# Side-chain replacements in a minibinder against an HPt domain protein

An arginine on a loop stood out in the otherwise helical site studied here, which belongs to an HPt domain-containing protein from Flavobacteriaceae. The binder was a 67-residue minibinder. Every structure and binding effect described here was computed, and none was measured.

Target sequence: MHWNTKIINPKELINISRGDDKIIYKYLLQFQELIPQRINSLKEYLKAKDRKQVRQLLHQMSPQIQFFGIEDLVKPIQQLELDYATMPIEELNKLVEIVIIKLNLAINDVNLVIKENF

Starting binder sequence: MKKLTKEEKEKKIDKLLYKFSKFKSEFIKFLSSSGSSNSPDYKFAISLFVDYLKYLYDKFQEILNSP

This is the structural model for those sequences.
Amino acid sequence: MHWNTKIINPKELINISRGDDKIIYKYLLQFQELIPQRINSLKEYLKAKDRKQVRQLLHQMSPQIQFFGIEDLVKPIQQLELDYATMPIEELNKLVEIVIIKLNLAINDVNLVIKENF
Amino acid sequence: MKKLTKEEKEKKIDKLLYKFSKFKSEFIKFLSSSGSSNSPDYKFAISLFVDYLKYLYDKFQEILNSP
Repeated sequence: MHWNTKIINPKELINISRGDDKIIYKYLLQFQELIPQRINSLKEYLKAKDRKQVRQLLHQMSPQIQFFGIEDLVKPIQQLELDYATMPIEELNKLVEIVIIKLNLAINDVNLVIKENF
Repeated sequence: MKKLTKEEKEKKIDKLLYKFSKFKSEFIKFLSSSGSSNSPDYKFAISLFVDYLKYLYDKFQEILNSP
């Protein structure tokens, strides 16, 4: 399998596939389905200043971020989880925008991996 | 094939248990935010959990059956 990725680290996905590329394909397709929806929800809850729902969306993505090995998301998500209720709104907007940018980069990686291998 | 010492087996097992503890933490975060058990997010997480358990079982067997 060819992993031409910029932000995704495929190590954990390869591990759990146990040599079956159909398992990897399943998770890539689920990423393509679910993560764009969560990005759209992040934007809407951020606009509504619903800090609690922003945190809930981050938790919903936690297993995917871990297994897709998106290291650049670790620090901004940790800060959001710690301070989401109290941080200034400008800082909240900045961190959520960083998360959205990194998630879009990960979607591009997933699209490329699917195109080149499936 | 190289034979693993008892200490090398213990280190490999500790590393696997640490990886599981990290997955457990992320899975608990998901459960705390969970919606319906029929949602695509919930089905995704359960499938991932099962595949991860199968991976861990295979790795434990490899380590324990090392000559």

At the start, the target's loop arginine, Arg18, lay against binder Asp51, Lys54 and Tyr55. The same binder helix, the second, set Phe44 and Leu48 against target Tyr27, with Leu48 also reaching Pro63 and Phe67. The first helix ran past target His59, Gln60 and Gln66. All replacements were made in the binder, and each candidate was compared with the baseline, the best design up to that point.

1. Replacing Lys54 with Asp was predicted to diminish binding. Lys54 had rested against target Arg18 despite their shared positive charge, so an acid might have seemed a natural partner. The candidate gave no reliable bound structure, however, leaving no contacts to explain the result. The starting design remained the baseline.

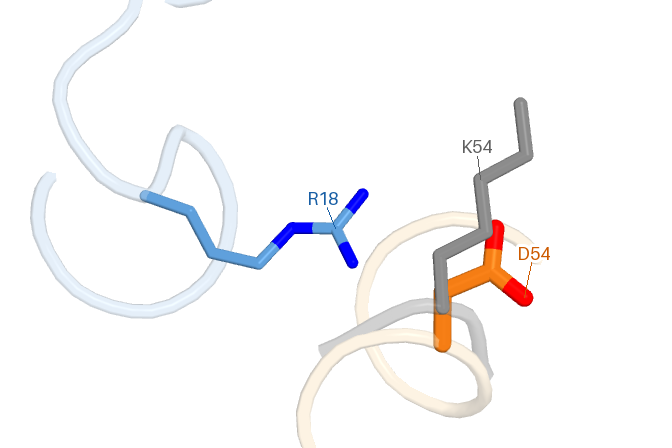
Lys54 to Asp beside target Arg18, with the old side chain gray, the new one orange and target residues blue, as in all close-ups. Here and below, any dashes link polar atoms that lie close in one sampled model; the description keeps to bonds found in a majority of the models.

2. Phe30 to Gln left predicted affinity about the same and was not retained. The ring had lain against target Gln60 and Pro63, whereas the glutamine kept only Pro63. Binder Lys29 also lost its salt bridge to target Glu81. Position 30 evidently tolerated a polar side chain in this design.

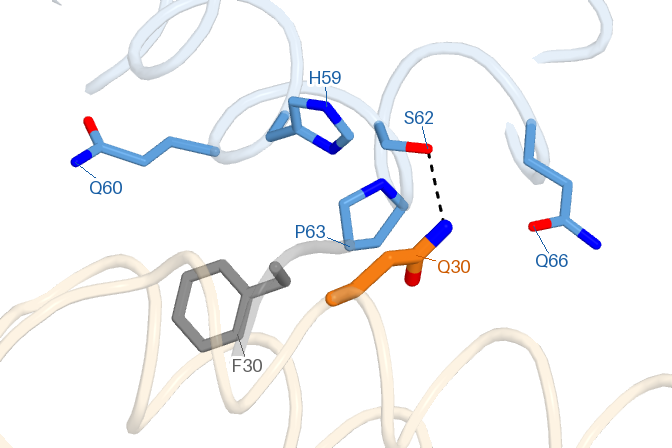
Phe30 to Gln, with target His59, Gln60, Ser62, Pro63 and Gln66.

3. Phe23 to Leu together with Lys54 to Tyr was about level with the baseline by the score. The smaller leucine only grazed target Phe67, while the tyrosine kept contact with target Arg18 without the charge repulsion. A loss and a gain may have canceled, or both effects may have been small. Neither replacement was kept.

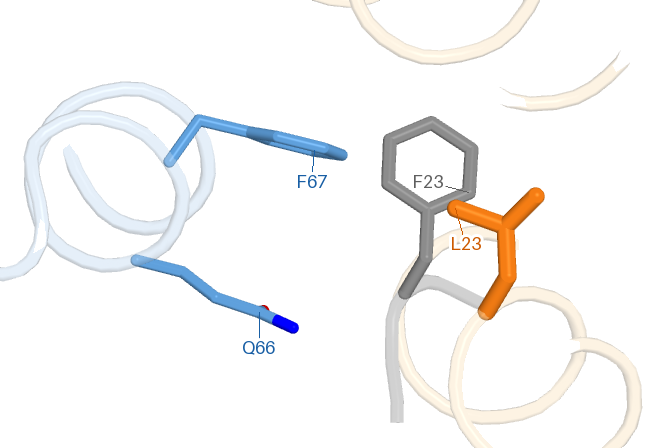
Phe23 to Leu, near target Gln66 and Phe67.

4. Gly35 to Val was computed to be favorable, and this candidate became the baseline. The loop glycine had made no lasting contact, but valine settled against target Gln60. Binder Pro40 also gained target Leu34, and binder Phe44 gained target Phe31, although binder Phe30 lost Gln60. The branched side chain probably helped by covering more surface and restraining a flexible loop.

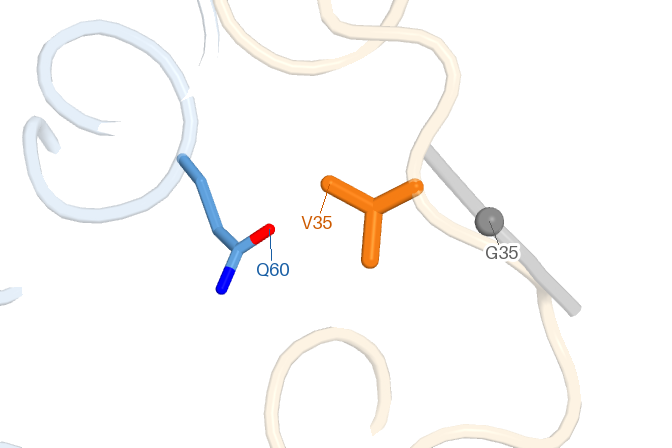
Gly35 to Val, beside target Gln60.

5. With Asp51 to Glu, the modelled interaction became much weaker. Aspartate had formed a salt bridge and a backbone hydrogen bond with target Arg18, and a hydrogen bond with target Tyr27. Glutamate lost these and lay against target Ile16 instead. Since the charge was unchanged, the extra methylene probably carried the carboxylate out of register. Asp51 stayed.

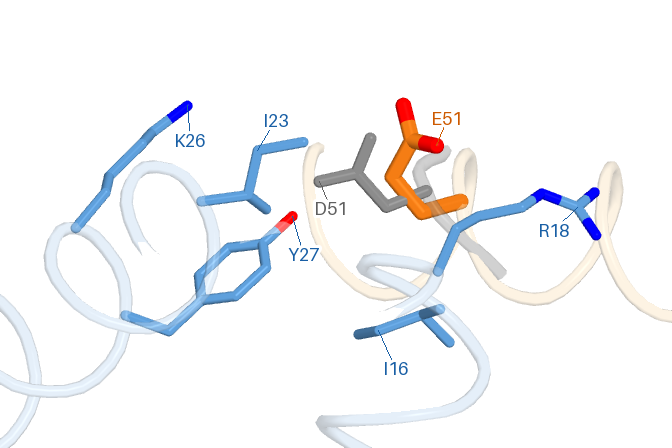
Asp51 to Glu, among target Ile16, Arg18, Ile23, Lys26 and Tyr27.

6. Leu48 to Asn was computed to be strongly unfavorable and was dropped. Leucine had nestled among target Tyr27, Pro63, Gln64 and Phe67, and with asparagine the binder could not be placed with confidence. The likely cause was the cost of putting a short, polar amide into a largely nonpolar pocket.

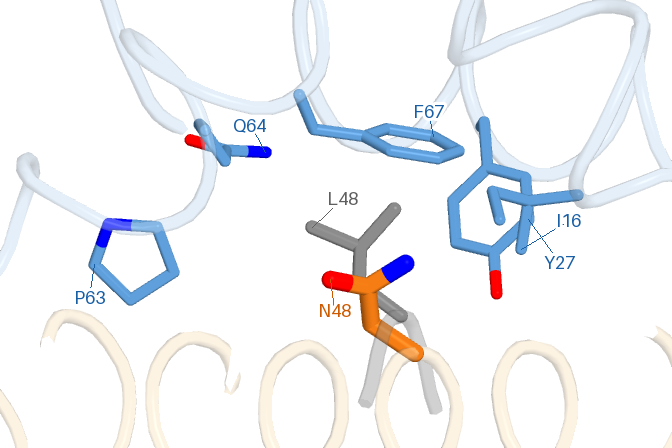
Leu48 to Asn, with target Ile16, Tyr27, Pro63, Gln64 and Phe67.

7. Leu48 to Met increased predicted affinity and was carried forward alongside Val35. Methionine preserved the leucine's contacts, including a backbone hydrogen bond with target Tyr27, and extended to target Ile16. Binder Asp51 also came against Ile16. A longer, unbranched hydrophobic side chain appeared to fill the pocket more completely.

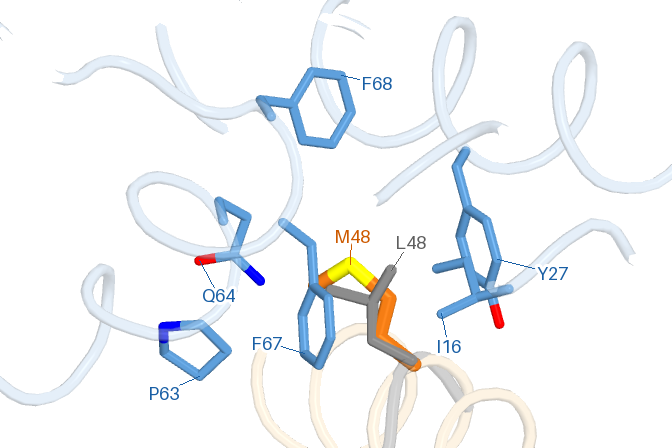
Leu48 to Met, with target Ile16, Tyr27, Pro63, Gln64, Phe67 and Phe68.

8. Tyr57 to Lys was far inferior by the score, so the tyrosine remained. Neither residue made steady contact with the target, and direct interactions did not explain the result. Elsewhere, binder Phe44 lost target Phe31 and Phe68, and binder Met48 lost target Ile16. The tyrosine may have supported the binder's own fold.

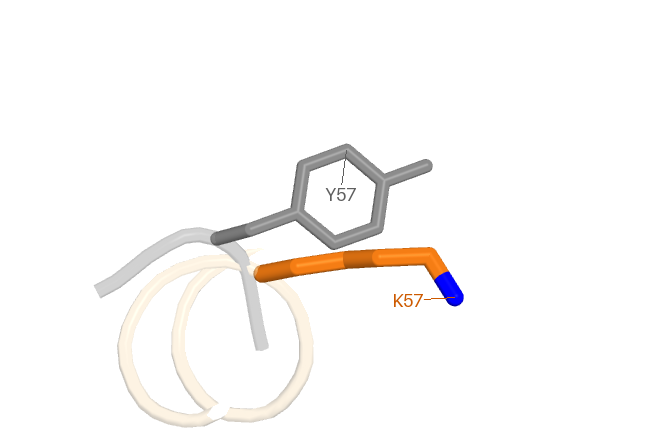
Tyr57 to Lys, with no target residue close enough to be drawn.

9. Changing Phe30 to Leu decreased predicted affinity and was not adopted. Both side chains touched target Gln60 and Pro63, but binder Phe49 lost target Pro63 and Phe67, and binder Phe44 lost target Phe31. Leucine may have altered how the second helix sat. Because glutamine had been tolerated in an earlier baseline, a simple need for an aromatic ring did not account for this.

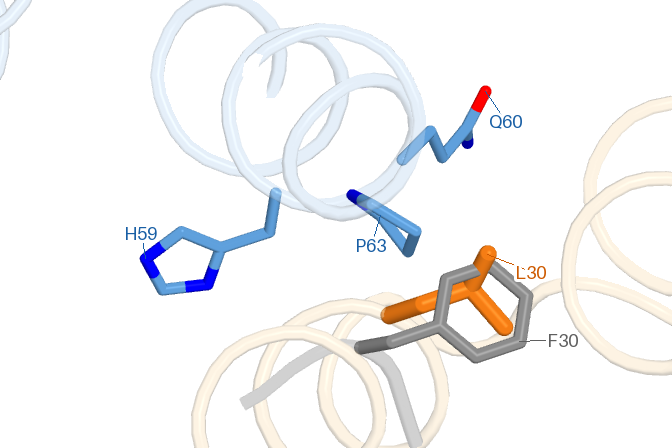
Phe30 to Leu, near target His59, Gln60 and Pro63.

10. The pair Ser32 to Pro and Tyr55 to Phe was predicted to diminish binding, and the baseline stood. Proline gave up the serine's hydrogen bond to target His59 and may have distorted the first helix, where Lys29 and Ser33 also lost His59. Phenylalanine still lay against target Asn15 and Arg18 but lacked the hydroxyl to bond with Asn15. Either replacement could have been responsible.

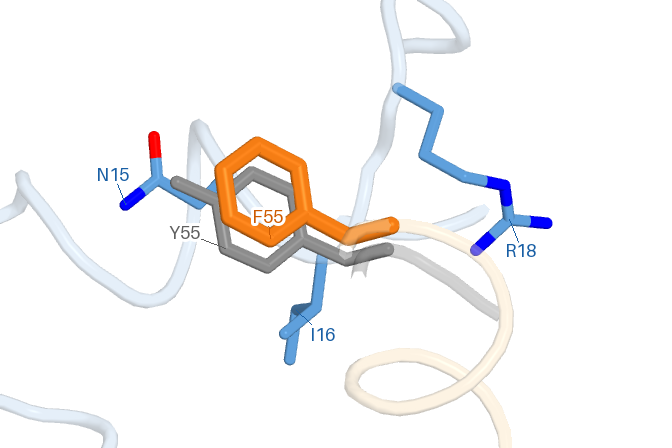
Tyr55 to Phe, with target Asn15, Ile16 and Arg18.

11. Lys54 to Asp, now in the design carrying Val35 and Met48, made the modelled interaction much weaker and was discarded. Aspartate exchanged the lysine's packing on target Arg18 for a backbone hydrogen bond, with no salt bridge. Further along the helix, binder Pro40, Phe44 and Ser47 lost their packing on target Leu34, Phe68 and Tyr27, respectively. Removing the repulsion apparently did not offset these losses.

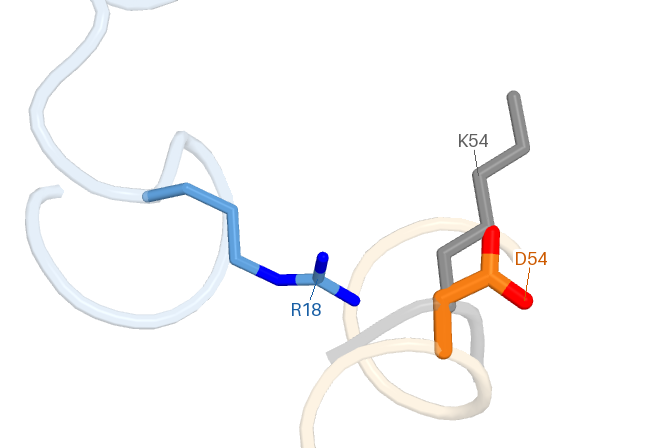
Lys54 to Asp, next to target Arg18.

12. Phe44 to Ile combined with Phe49 to Tyr was predicted to boost binding, and both entered the baseline. Phe44 had spread across target Tyr27, Gln30, Phe31, Leu34, Gln64 and Phe68, whereas isoleucine touched only Gln30 and Gln64. Tyr49 kept the old ring's contacts with target Pro63 and Phe67, and binder Ser47 gained a hydrogen bond to target Lys26. A smaller residue at 44 may have let the helix sit better, but this candidate could not separate the two replacements.

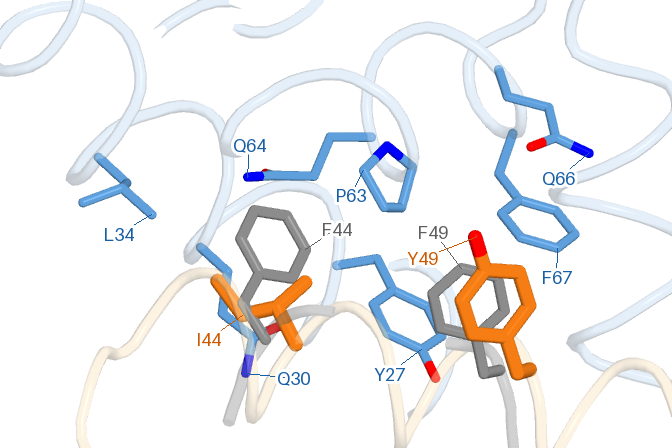
Phe44 to Ile and Phe49 to Tyr, with target Tyr27, Gln30, Leu34, Pro63, Gln64, Gln66 and Phe67.

13. Ser25 to Lys with Lys54 to Asp produced no clear change in predicted affinity and was not retained. Position 25 stayed off the target, while Asp54 this time both packed against target Arg18 and formed a salt bridge with it. The milder outcome could have reflected that bridge, Lys25 or the altered baseline. Even with the charges paired, no advantage emerged.

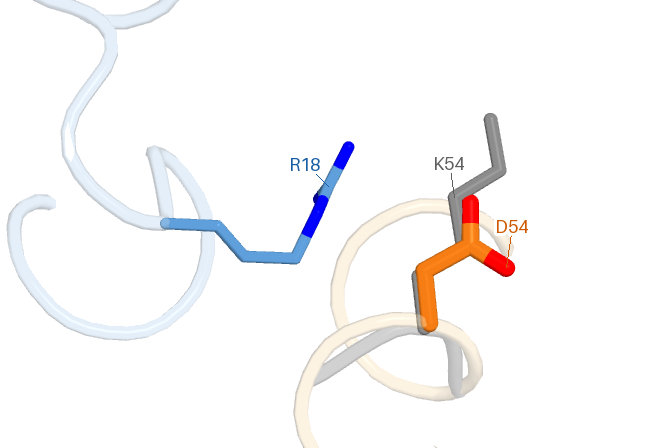
Lys54 to Asp, alongside target Arg18.

14. Tyr52 to Lys was computed to be neutral, and Tyr52 stayed. Lysine maintained the contacts with target Ile16 and Phe67, presumably through its aliphatic stem, and added a salt bridge to target Glu12. An exposed ion pair competes with water and may have done no more than compensate for the lost ring.

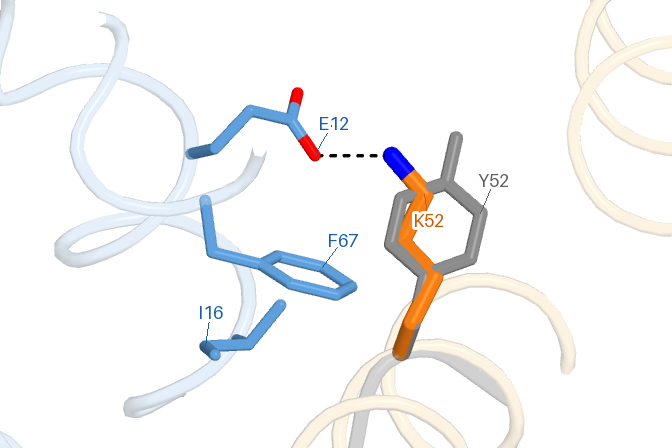
Tyr52 to Lys, with target Glu12, Ile16 and Phe67.

15. After Ile13 to Leu, the modelled interaction was essentially unchanged. Neither isomer engaged the target, and no contacts shifted elsewhere, as might be expected of a conservative exchange away from the interface. The baseline kept Ile13.

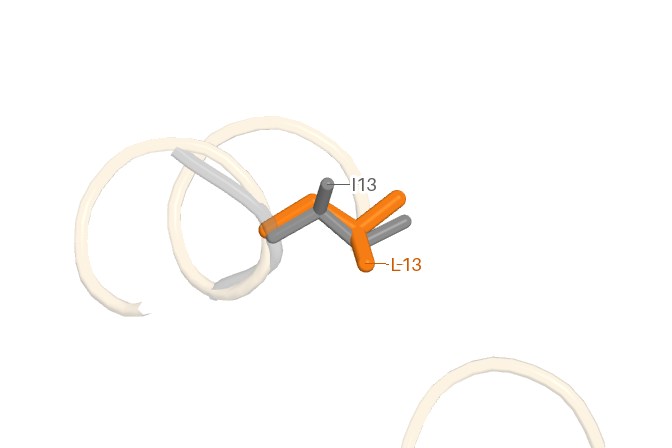
Ile13 to Leu, with no target residue near enough to be shown.

16. Leu17 to Val made little difference to predicted binding and was set aside. This first-helix position had no steady target contact with either side chain. Binder Val35 lost its contact with target His59, apparently at little cost.

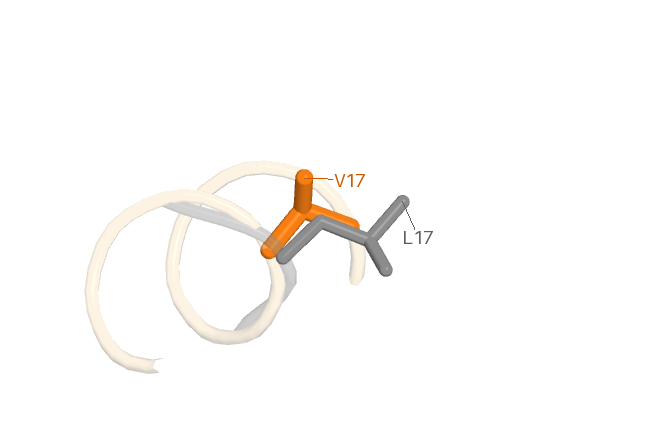
Leu17 to Val, too far from the target for any of its residues to be drawn.

17. Glu26 to Pro together with Asp58 to Leu was inferior by the score and was not kept. The acids had only brushed target Gln66 and Arg18, respectively. Proline packed against target Ser62 and Gln66, and leucine against Arg18, but binder Met48 lost target Ile16 and binder Val35 lost target His59. A proline within the helix may have shifted the binder, although neither replacement was tested alone.

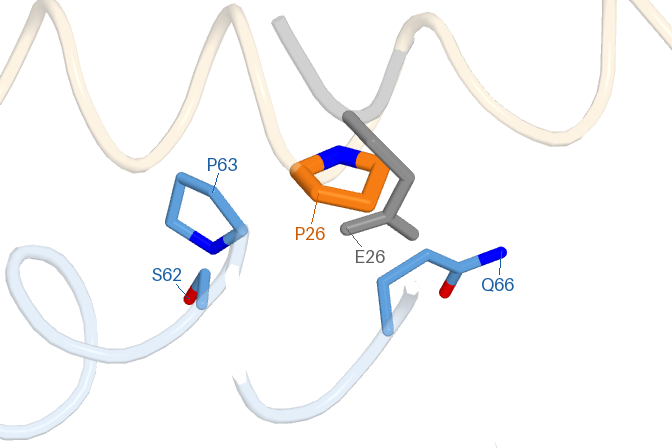
Glu26 to Pro near target Ser62, Pro63 and Gln66, with the old binder laid onto the new pose.

18. Returning Ile44 to Phe, with Tyr49 still present, sharply decreased predicted affinity. The ring added target Tyr27, Phe31 and Leu34 to the isoleucine's Gln30 and Gln64, but binder Met48 lost Gln64. The bulkier residue may have crowded the pocket despite touching more of it. This isolated isoleucine as the preferred residue in the Tyr49 background, and it remained.

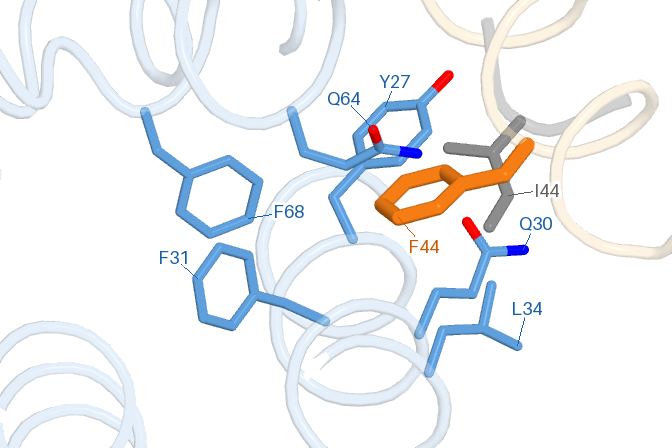
Ile44 to Phe, with target Tyr27, Gln30, Phe31, Leu34, Gln64 and Phe68.

19. Ser34 to Asp with Tyr52 to Lys left the modelled interaction about as strong as before. In the loop, Asp34 made a backbone hydrogen bond with target Gln56, which serine had only skimmed. Lys52 again paired with target Glu12 while keeping Ile16 and Phe67, and binder Ser33 lost target His59. The added polar contacts brought no evident benefit, and neither replacement was adopted.

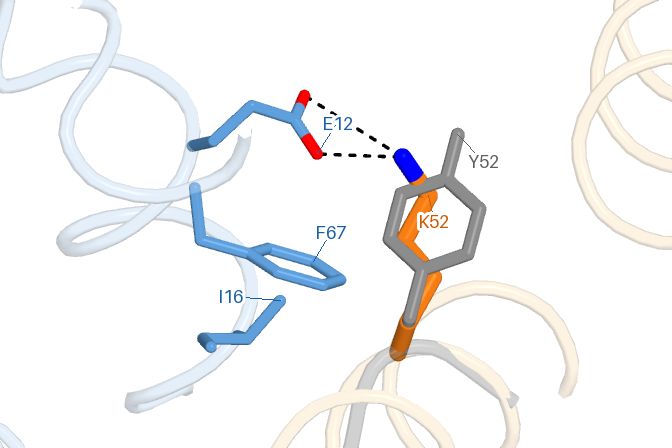
Tyr52 to Lys, beside target Glu12, Ile16 and Phe67.

The best design overall was candidate 12, carrying Gly35 to Val, Phe44 to Ile, Leu48 to Met and Phe49 to Tyr. It was far superior to the starting design by the score, and its interface was predicted with confidence.

Final binder sequence: MKKLTKEEKEKKIDKLLYKFSKFKSEFIKFLSSSVSSNSPDYKIAISMYVDYLKYLYDKFQEILNSP

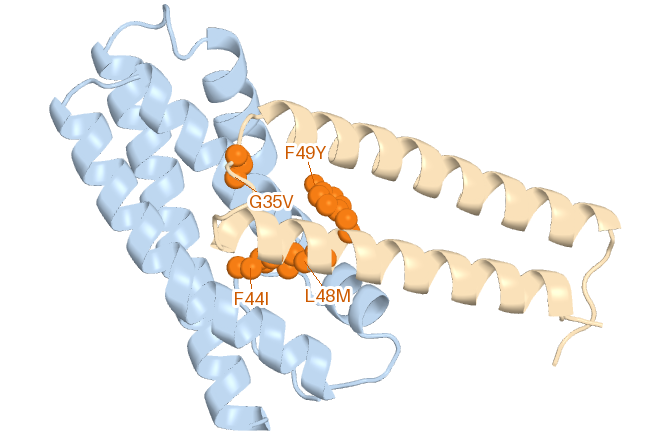
The final complex, with the target pale blue, the binder pale orange and the side chains that differ from the start as orange spheres.

For this target, the predictions favored an interface carried mainly by the binder's second helix. Position 48 called for a long, flexible hydrophobic side chain such as methionine, reaching target Ile16, Tyr27, Gln64, Phe67 and Phe68. Position 51 called for the short acid aspartate, linking target Arg18 and Tyr27. At 44, compact isoleucine against target Gln30 and Gln64 was preferred, and in the loop, valine at 35 covered target His59 and Gln60. Tyrosines at 49 and 55 lay on target Pro63 and Phe67 and on Asn15 and Arg18, respectively, though their individual contributions were not established. Position 52 accepted either tyrosine or lysine.

The predictions argued against asparagine at 48, glutamate at 51, phenylalanine at 44 alongside Tyr49, leucine at 30, and lysine at 57, even though that position lay off the interface. Both candidates with a new proline in the first helix fared worse, although each carried another replacement. Aspartate at 54 never improved predicted binding, despite the neighboring target arginine. Overall, the predictions favored side chains of the right length and shape over additional contacts or salt bridges.